# Fitting a nanobody to a prolyl isomerase

The surface covered in this series spans several strands of a eukaryotic peptidyl-prolyl cis-trans isomerase, along with neighboring loops and helices. It offers a mixture of hydrophobic, polar and charged side chains to the binder, a nanobody of 113 residues.

Target sequence: MYASSLFVDMTRSKDEALDLIKKYKQQIEAGEYTFEELARTESDCSSAHSGGDLNFFSRGQMQKPFEDAAFKLEIGEMCGPVYTDSGIHLIKRIA

Starting nanobody: QVQLQESGGGLVQPGGSLRLSCAASGTSISLASMGWYRQAPGKERELVASISSKGRIKYAESVEGRFTISRDNVKNTLYLQMNSLKPEDTAMYYCRDRFPGSWGQGTQVTVSS

In silico complex, binder last:
């Protein structure tokens, strides 16, 4: 599985993180920004510098809620909000 | 890919201090949300302190005012300064990049007279 993540950690509040994720999702769906553009500026994961690119990963390598959501995606599809124990994600399948 | 190695644990008397270090490779700690966790025998792992990619810091209530999380982006190393240590701080301490969620091997802290 090859996917990207836009991750907002919950060091803020949970409601604040959720509001941000919903905003970014709407902006991407509206074509205002690409997933990769927002990930570079807003993501709290180190993959932000690569537009959220996590490269290839197998089952067992990511937190379970993330894995389960990612493996349901078709190529090019995005989903979210997805909760992990550290924050909230948008996930985009690349391959 | 991500490798995290904790160090700096040991045996210390109540009221003492320790500084834990976490050397990271395969990720840049300046771009990641990072955390220190601990697990005492028979208990669940619990978040002790976190620092977001943007520098926001959160502490567990039980350690606030005594512990300080920090990072050195040049050395790619996360720190936990632990002051005024109590026996209840005895635990295995773990460094974690909070997503994807890699764990270090842990360093033991024992606070005992």
């Amino acid at each position: 599985m090859y996917a990207s993540s836009l991750f907002v950690d919950m060091t803020r509040s949970k409601d604040e993180a959720l509001d941000l994720i919903k905003k970014y999702k709407q902006q991407i769906e509206a074509g205002e920004y690409t997933f990769e553009e927002l990930a570079r500026t807003e993501s709290d994961c180190s993959s932000a510098h690569s537009g959220g690119d996590l490269n290839f990963f197998s089952r067992g390598q990511m937190q379970k809620p993330f894995e389960d959501a990612a493996f349901k995606l078709e190529i090019g599809e995005m989903c979210g909000p997805v909760y992990t124990d550290s924050g909230i994600h948008l996930i985009k399948r690349i391959a | 890919q991500v490798q995290l190695q904790e160090s700096g644990g040991g045996l210390v008397q109540p009221g003492g201090s320790l500084r834990l270090s976490c050397a990271a490779s395969g990720t840049s700690i300046s771009l990641a949300s990072m955390g220190w966790y601990r697990q005492a025998p028979g208990k669940e792992r619990e978040l002790v302190a976190s620092i977001s990619s943007k520098g926001r810091i959160k502490y567990a209530e039980s350690v606030e005012g005594r512990f300080t999380i920090s990072r050195d982006n040049v050395k790619n190393t996360l720190y936990l300064q632990m002051n005024s240590l109590k026996p209840e701080d005895t635990a295995m301490y773990y460094c974690r990049d909070r997503f994807p969620g890699s764990w270090g091997q842990g360093t033991q802290v024992t606070v005992s007279s």

Every structure here is predicted, and every effect on binding is computed from the modelled interface rather than measured. Each design is made from the parent sequence, meaning the best one so far. Residues are numbered sequentially along each chain, not by an antibody scheme.

## Design 1: L31F and A32F

Introducing L31F and A32F into CDR1 is predicted to lower binding. Neither the parent nor this more aromatic variant settles into a reliable position on the target, so there are no contacts to explain the decline.

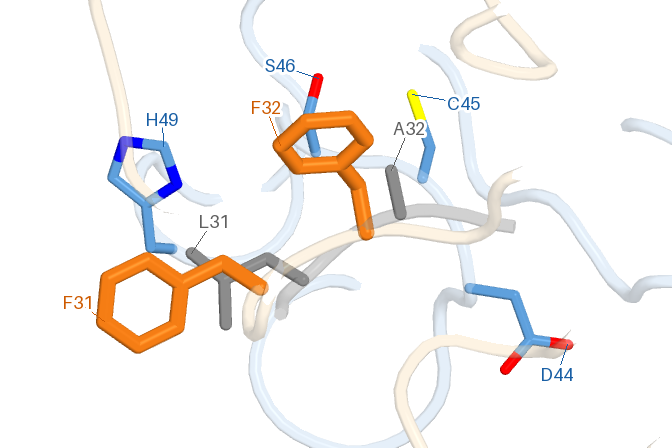
L31F and A32F near target D44, C45, S46 and H49, with old side chains in gray, new ones in orange and target residues in blue. The close-ups each come from a single predicted structure, whose polar contacts are dashed; some don't hold up in repeat predictions, and the text doesn't count them.

## Design 2: L31T and R96T

With L31T in CDR1 and R96T in CDR3, the modelled binder appears to underperform the parent sequence. It gives up a hydrophobic side chain and a positive charge together, and with the docking still uncertain, either loss could be responsible.

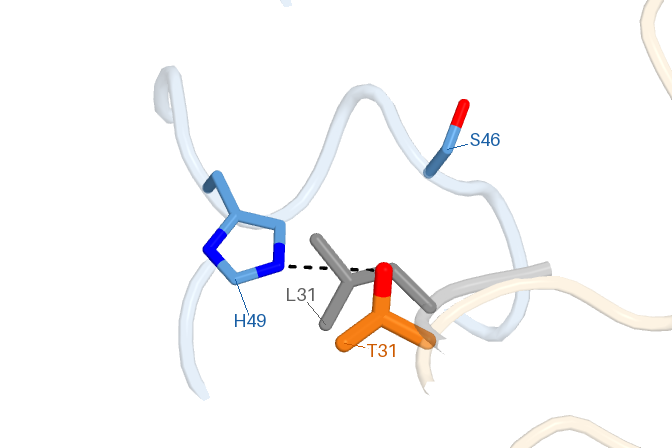
L31T near target S46 and H49.

## Design 3: A32V

A single mutation, A32V, is made, and the predicted outcome is a decline. The placement remains unreliable, but both designs that enlarge this alanine fare worse, which suggests limited room there.

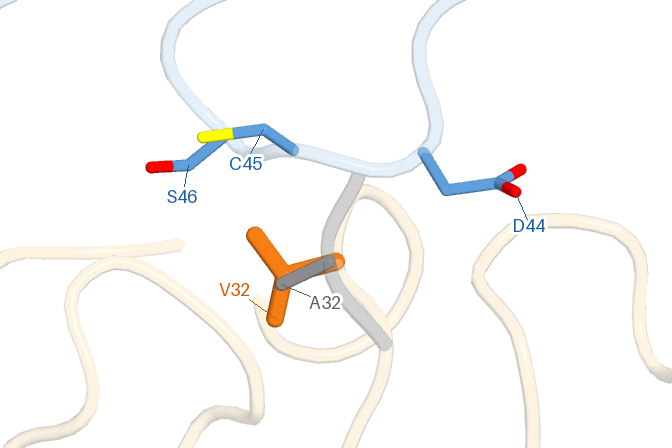
A32V with target D44, C45 and S46.

## Design 4: P100I and G101A

The variant carrying P100I and G101A in CDR3 is computed to bind about as well as the parent. It does adopt a definite position, with binder A101 resting against target M62 and Q63, and binder I100 grazing that same glutamine. These contacts bring no evident advantage, and neither mutation is kept.

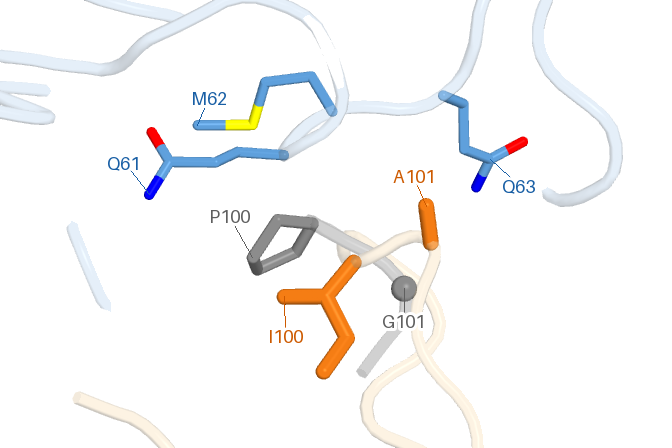
P100I and G101A beside target Q61, M62 and Q63.

## Design 5: S53I

Introducing S53I into CDR2 is expected to weaken binding. A small hydrogen-bonding side chain becomes a branched hydrocarbon, but neither complex is defined well enough to show whether size or polarity matters.

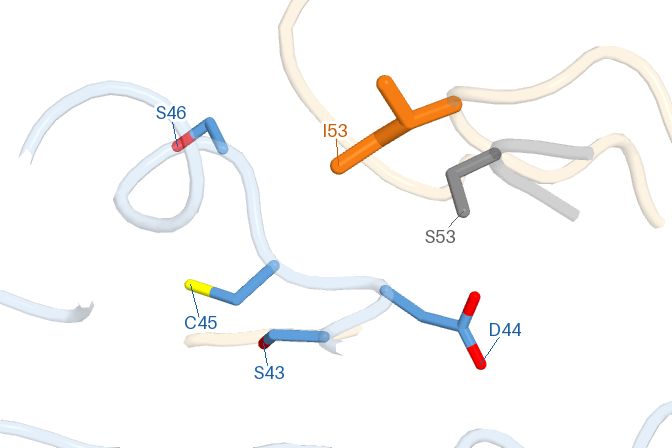
S53I near target S43, D44, C45 and S46.

## Design 6: F99V

With F99V in CDR3, the binder falls behind the parent in the prediction. Valine offers much less hydrophobic surface than phenylalanine, a plausible cost, although there is no trustworthy geometry to confirm it.

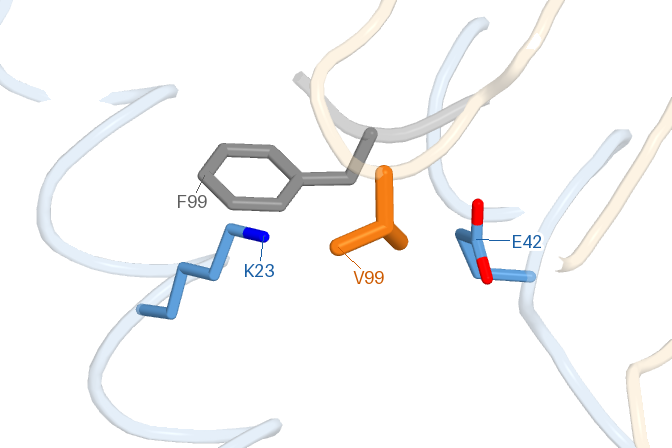
F99V with target K23 and E42, the old binder superimposed on the new pose.

## Design 7: S28Y

CDR1 receives S28Y, and predicted binding is essentially unchanged. The added ring leaves the docking unresolved, and serine stays.

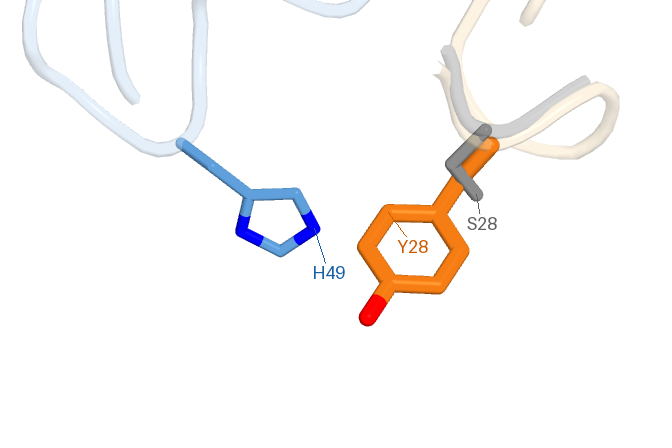
S28Y near target H49.

## Design 8: S50N

The S50N variant is predicted to be neither stronger nor weaker than the parent. This modest polar exchange in CDR2 yields no dependable contacts and is set aside.

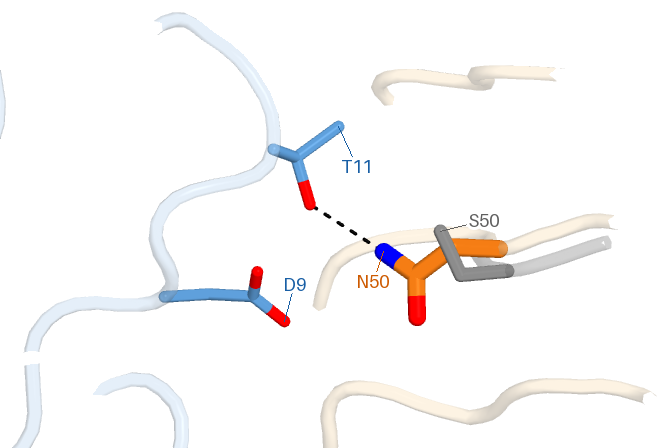
S50N with target D9 and T11.

## Design 9: T27I

Introducing T27I into CDR1 is expected to leave binding intact. The nanobody now has an interpretable placement, with its I27 lying against target S46, but that brings no clear gain. The starting sequence remains the parent.

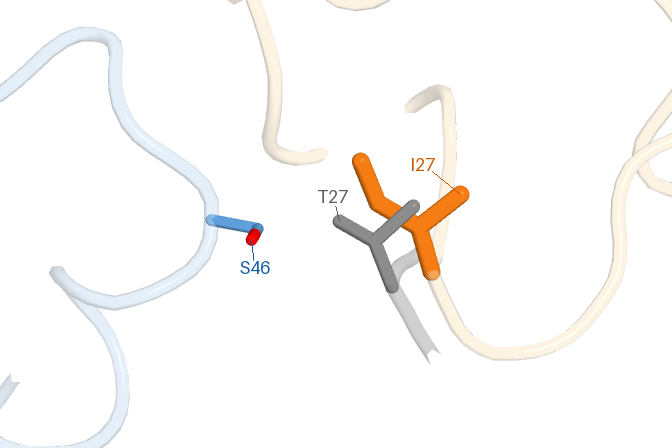
T27I beside target S46.

## Design 10: S33E and R96K

With S33E in CDR1 and R96K in CDR3, the modelled binder appears weaker than the parent. The first mutation adds length and negative charge, while the second conserves a positive charge. No reliable complex emerges, and their effects cannot be separated.

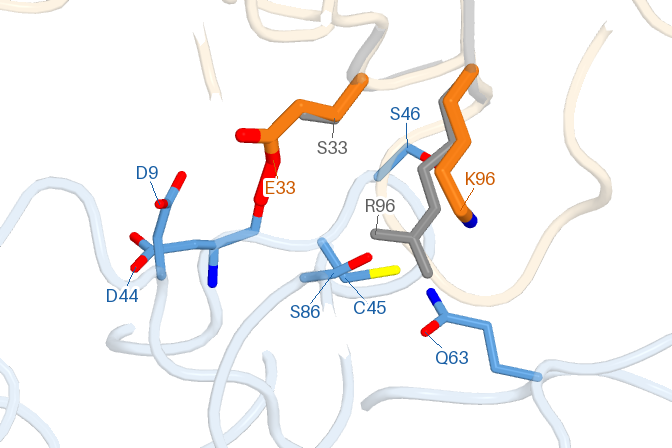
S33E and R96K with target D9, D44, Q63 and S86, the old binder superimposed on the new pose.

## Design 11: R98H

The mutation R98H is made in CDR3, and the computed outcome is an improvement. Where the parent has no settled placement, binder H98 now sits against target F7 and S86, and its backbone hydrogen bonds to that serine. A compact ring may suit the aromatic target F7 better than a long, charged arginine does. This design becomes the parent sequence.

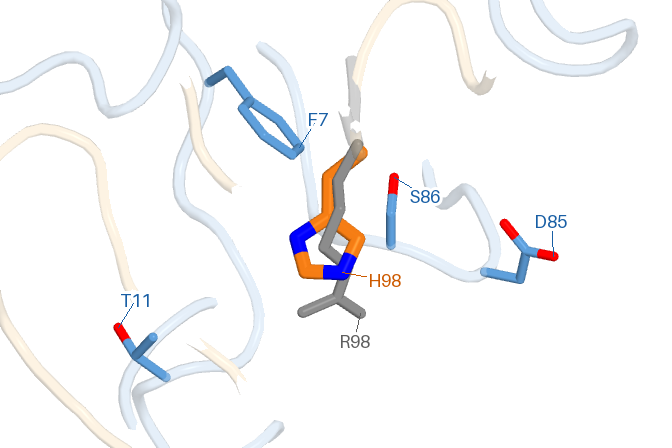
R98H among target F7, T11, D85 and S86.

## Design 12: H98L and P100L

The variant combining H98L and P100L is predicted to bind more strongly than its parent. Binder L98 keeps the histidine's contacts with target F7 and S86, reaches target M10, and adds a backbone hydrogen bond to target Q63. Binder P100 only skims target Q61, M62 and Q63, whereas L100 leans on the methionine.

Between the two mutations, binder F99 gains contact with target S5 and a backbone hydrogen bond to target Q63. Farther off, binder S33 bonds to the backbone of target D44. The pair seems to seat CDR3 better on a hydrophobic patch, though neither leucine can be credited alone. Both are carried forward.

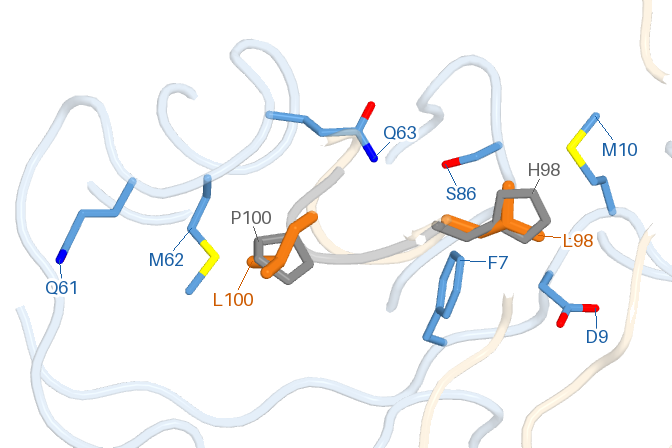
H98L and P100L with target F7, M10, M62, Q63 and S86.

## Design 13: S28I

Introducing S28I is predicted to leave binding much as it is. Neither serine nor isoleucine makes a lasting contact with the target, which fits the earlier indifference to tyrosine here. The parent keeps S28.

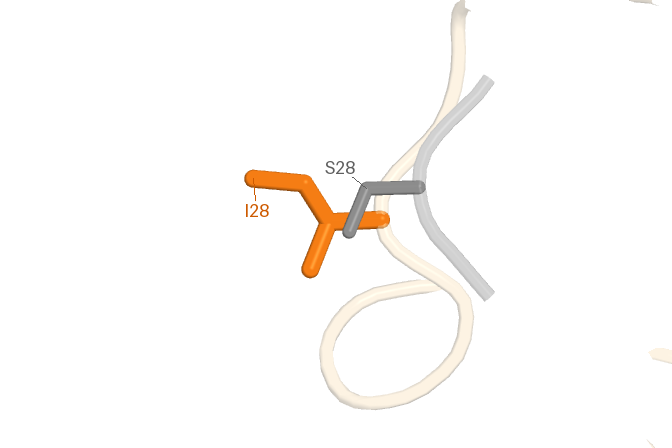
S28I, with no target residue close enough to draw.

## Design 14: K54H

With K54H in CDR2, the modelled binder appears to match the parent. The lysine lies against target E42 and hydrogen bonds to the backbone of target S43, while the histidine lies against that serine and bonds to target D44. One set of polar contacts seems to replace another of similar worth, and lysine is retained.

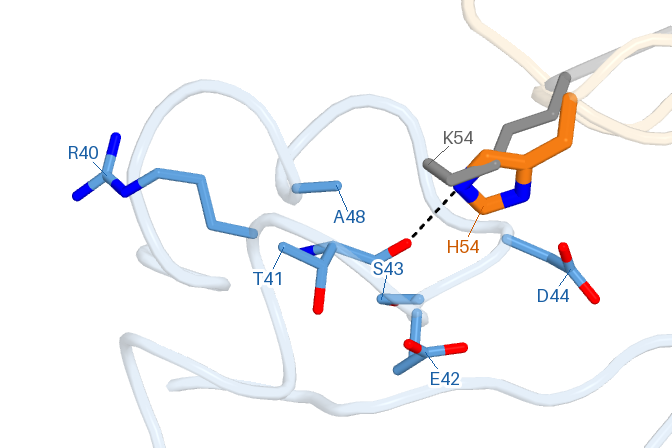
K54H near target E42, S43 and D44.

## Design 15: R96Y

CDR3 receives R96Y, and predicted binding declines sharply. Binder R96 forms a salt bridge with target D85, whereas the neutral tyrosine only brushes target Q63 and S86. Binder S53 and K54 pick up polar contacts around target E42 and D44, but these do not compensate. The lost charge pair is the likeliest cause, and the mutation is dropped.

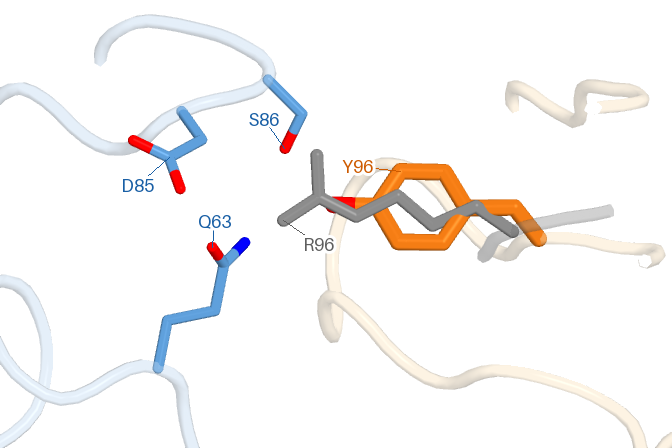
R96Y with target Q63, D85 and S86.

## Design 16: S52D

The S52D variant is computed to be a far stronger binder than the parent. At this CDR2 position, serine simply rests on target T11. Aspartate instead lies against target D9 and forms a salt bridge with target R12, which apparently outweighs having the like charge of target D44 nearby.

The interface also shifts elsewhere. Binder L31 loses its packing and backbone hydrogen bond with target S46, and binder A32 takes over the packing. Binder S33 trades its earlier bond to target D44 for one between the two backbones, and the nanobody's framework residue L47 meets target T11. S52D joins the parent sequence.

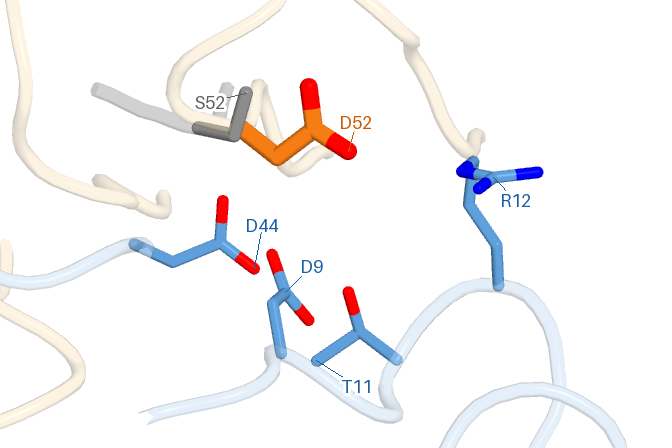
S52D among target D9, T11, R12 and D44.

## Design 17: S33H

Introducing S33H is predicted to lower binding severely. In the parent, this serine nestles against target D9 and hydrogen bonds to it, while its backbone pairs with that of target D44. With histidine, the nanobody no longer docks reliably. A larger side chain probably cannot fit where the chains approach so closely, a reading consistent with the earlier design containing S33E. Serine stays.

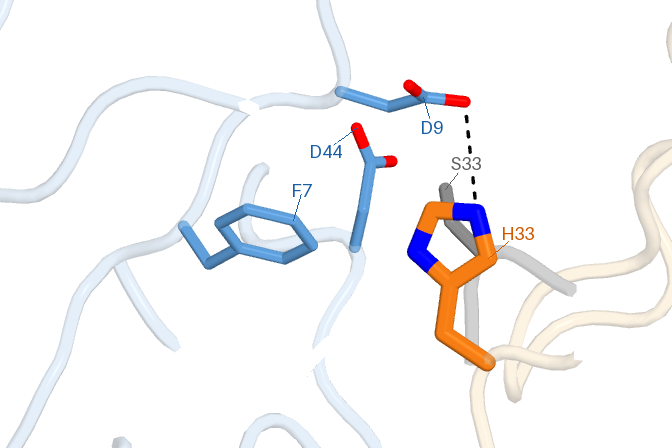
S33H with target F7, D9 and D44.

## Design 18: S50D and R96K

With S50D and R96K in place, the binder is predicted to outbind the parent. Binder K96 preserves the salt bridge to target D85 and adds a hydrogen bond to target S86. Binder D50 still touches target T11, but loses the serine's hydrogen bond to it and brings a negative charge close to target D9.

Elsewhere, new hydrogen bonds join binder S30 to target H49 and binder K58 to the backbone of target T11. Binder L98 loses its backbone bond to target S86, and binder L100 comes off target M62. The lysine looks chemically the more favorable mutation, but it is never tested alone, and its earlier pairing with S33E fares poorly. The gain belongs to the pair, and both are kept.

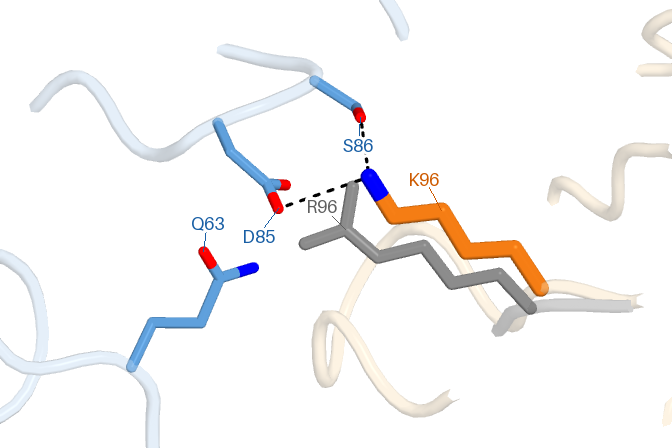
R96K beside target Q63, D85 and S86.

## Design 19: S30P and F99I

Two mutations are made, S30P and F99I, and the predicted outcome is a steep decline. In the parent, binder S30 hydrogen bonds to target H49, and binder F99 fills a pocket lined by target S5, F7, C45, L54, M62, F66 and H89. The variant has no dependable placement. Proline removes a hydroxyl and constrains CDR1, while isoleucine probably fills the pocket less well than a ring, as the F99V result also suggests. Either could be responsible, and neither is kept.

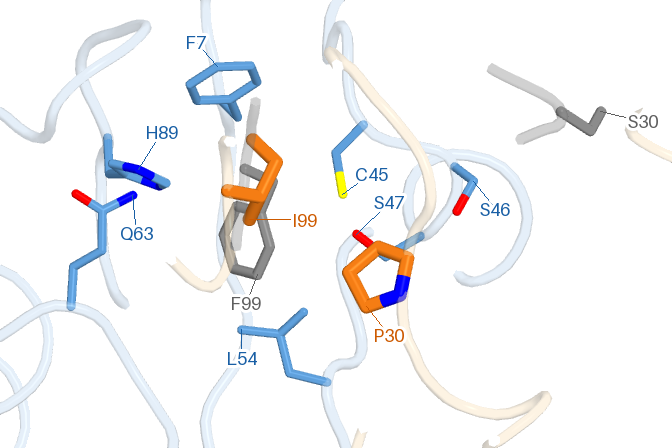
S30P and F99I with target F7, C45, S46, L54 and H89.

## The best design and what the target favors

The best sequence is design 18, which differs from the start by S50D, S52D, R96K, R98L and P100L. It is predicted to bind far better than the starting nanobody, through a confidently modelled interface.

Final sequence: QVQLQESGGGLVQPGGSLRLSCAASGTSISLASMGWYRQAPGKERELVADIDSKGRIKYAESVEGRFTISRDNVKNTLYLQMNSLKPEDTAMYYCKDLFLGSWGQGTQVTVSS

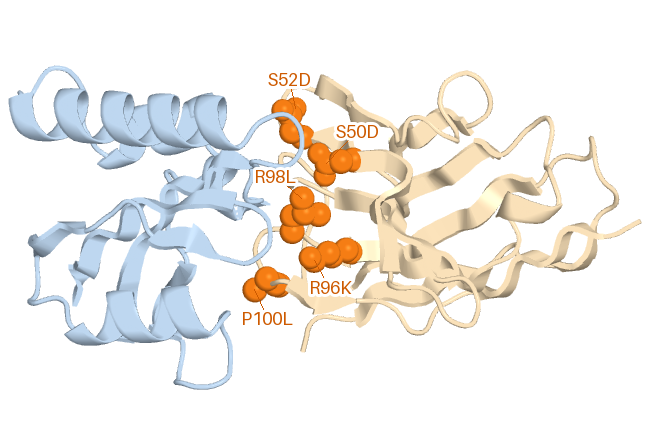
The whole final complex, with the target in pale blue, the binder in pale orange and side chains that differ from the start as orange spheres.

The predictions favor a hydrophobic center in CDR3, with binder F99 in the pocket around target F7, L54, M62 and F66, and binder L98 alongside on target F7. They also favor two charge pairs: aspartate at binder position 52 against target R12, and a positive side chain at binder position 96 against target D85, with lysine doing best when accompanied by binder D50.

Along the target stretch from S43 to S46, the models prefer the binder's small A32, S33 and S53, with both serines supplying hydrogen bonds. There appears to be more freedom at binder position 28, and some choice among polar residues at 50 and 54. For predicted binding, the things to avoid are enlarging that small trio, removing the positive charge at 96, and trading the ring at 99 for a smaller branched side chain.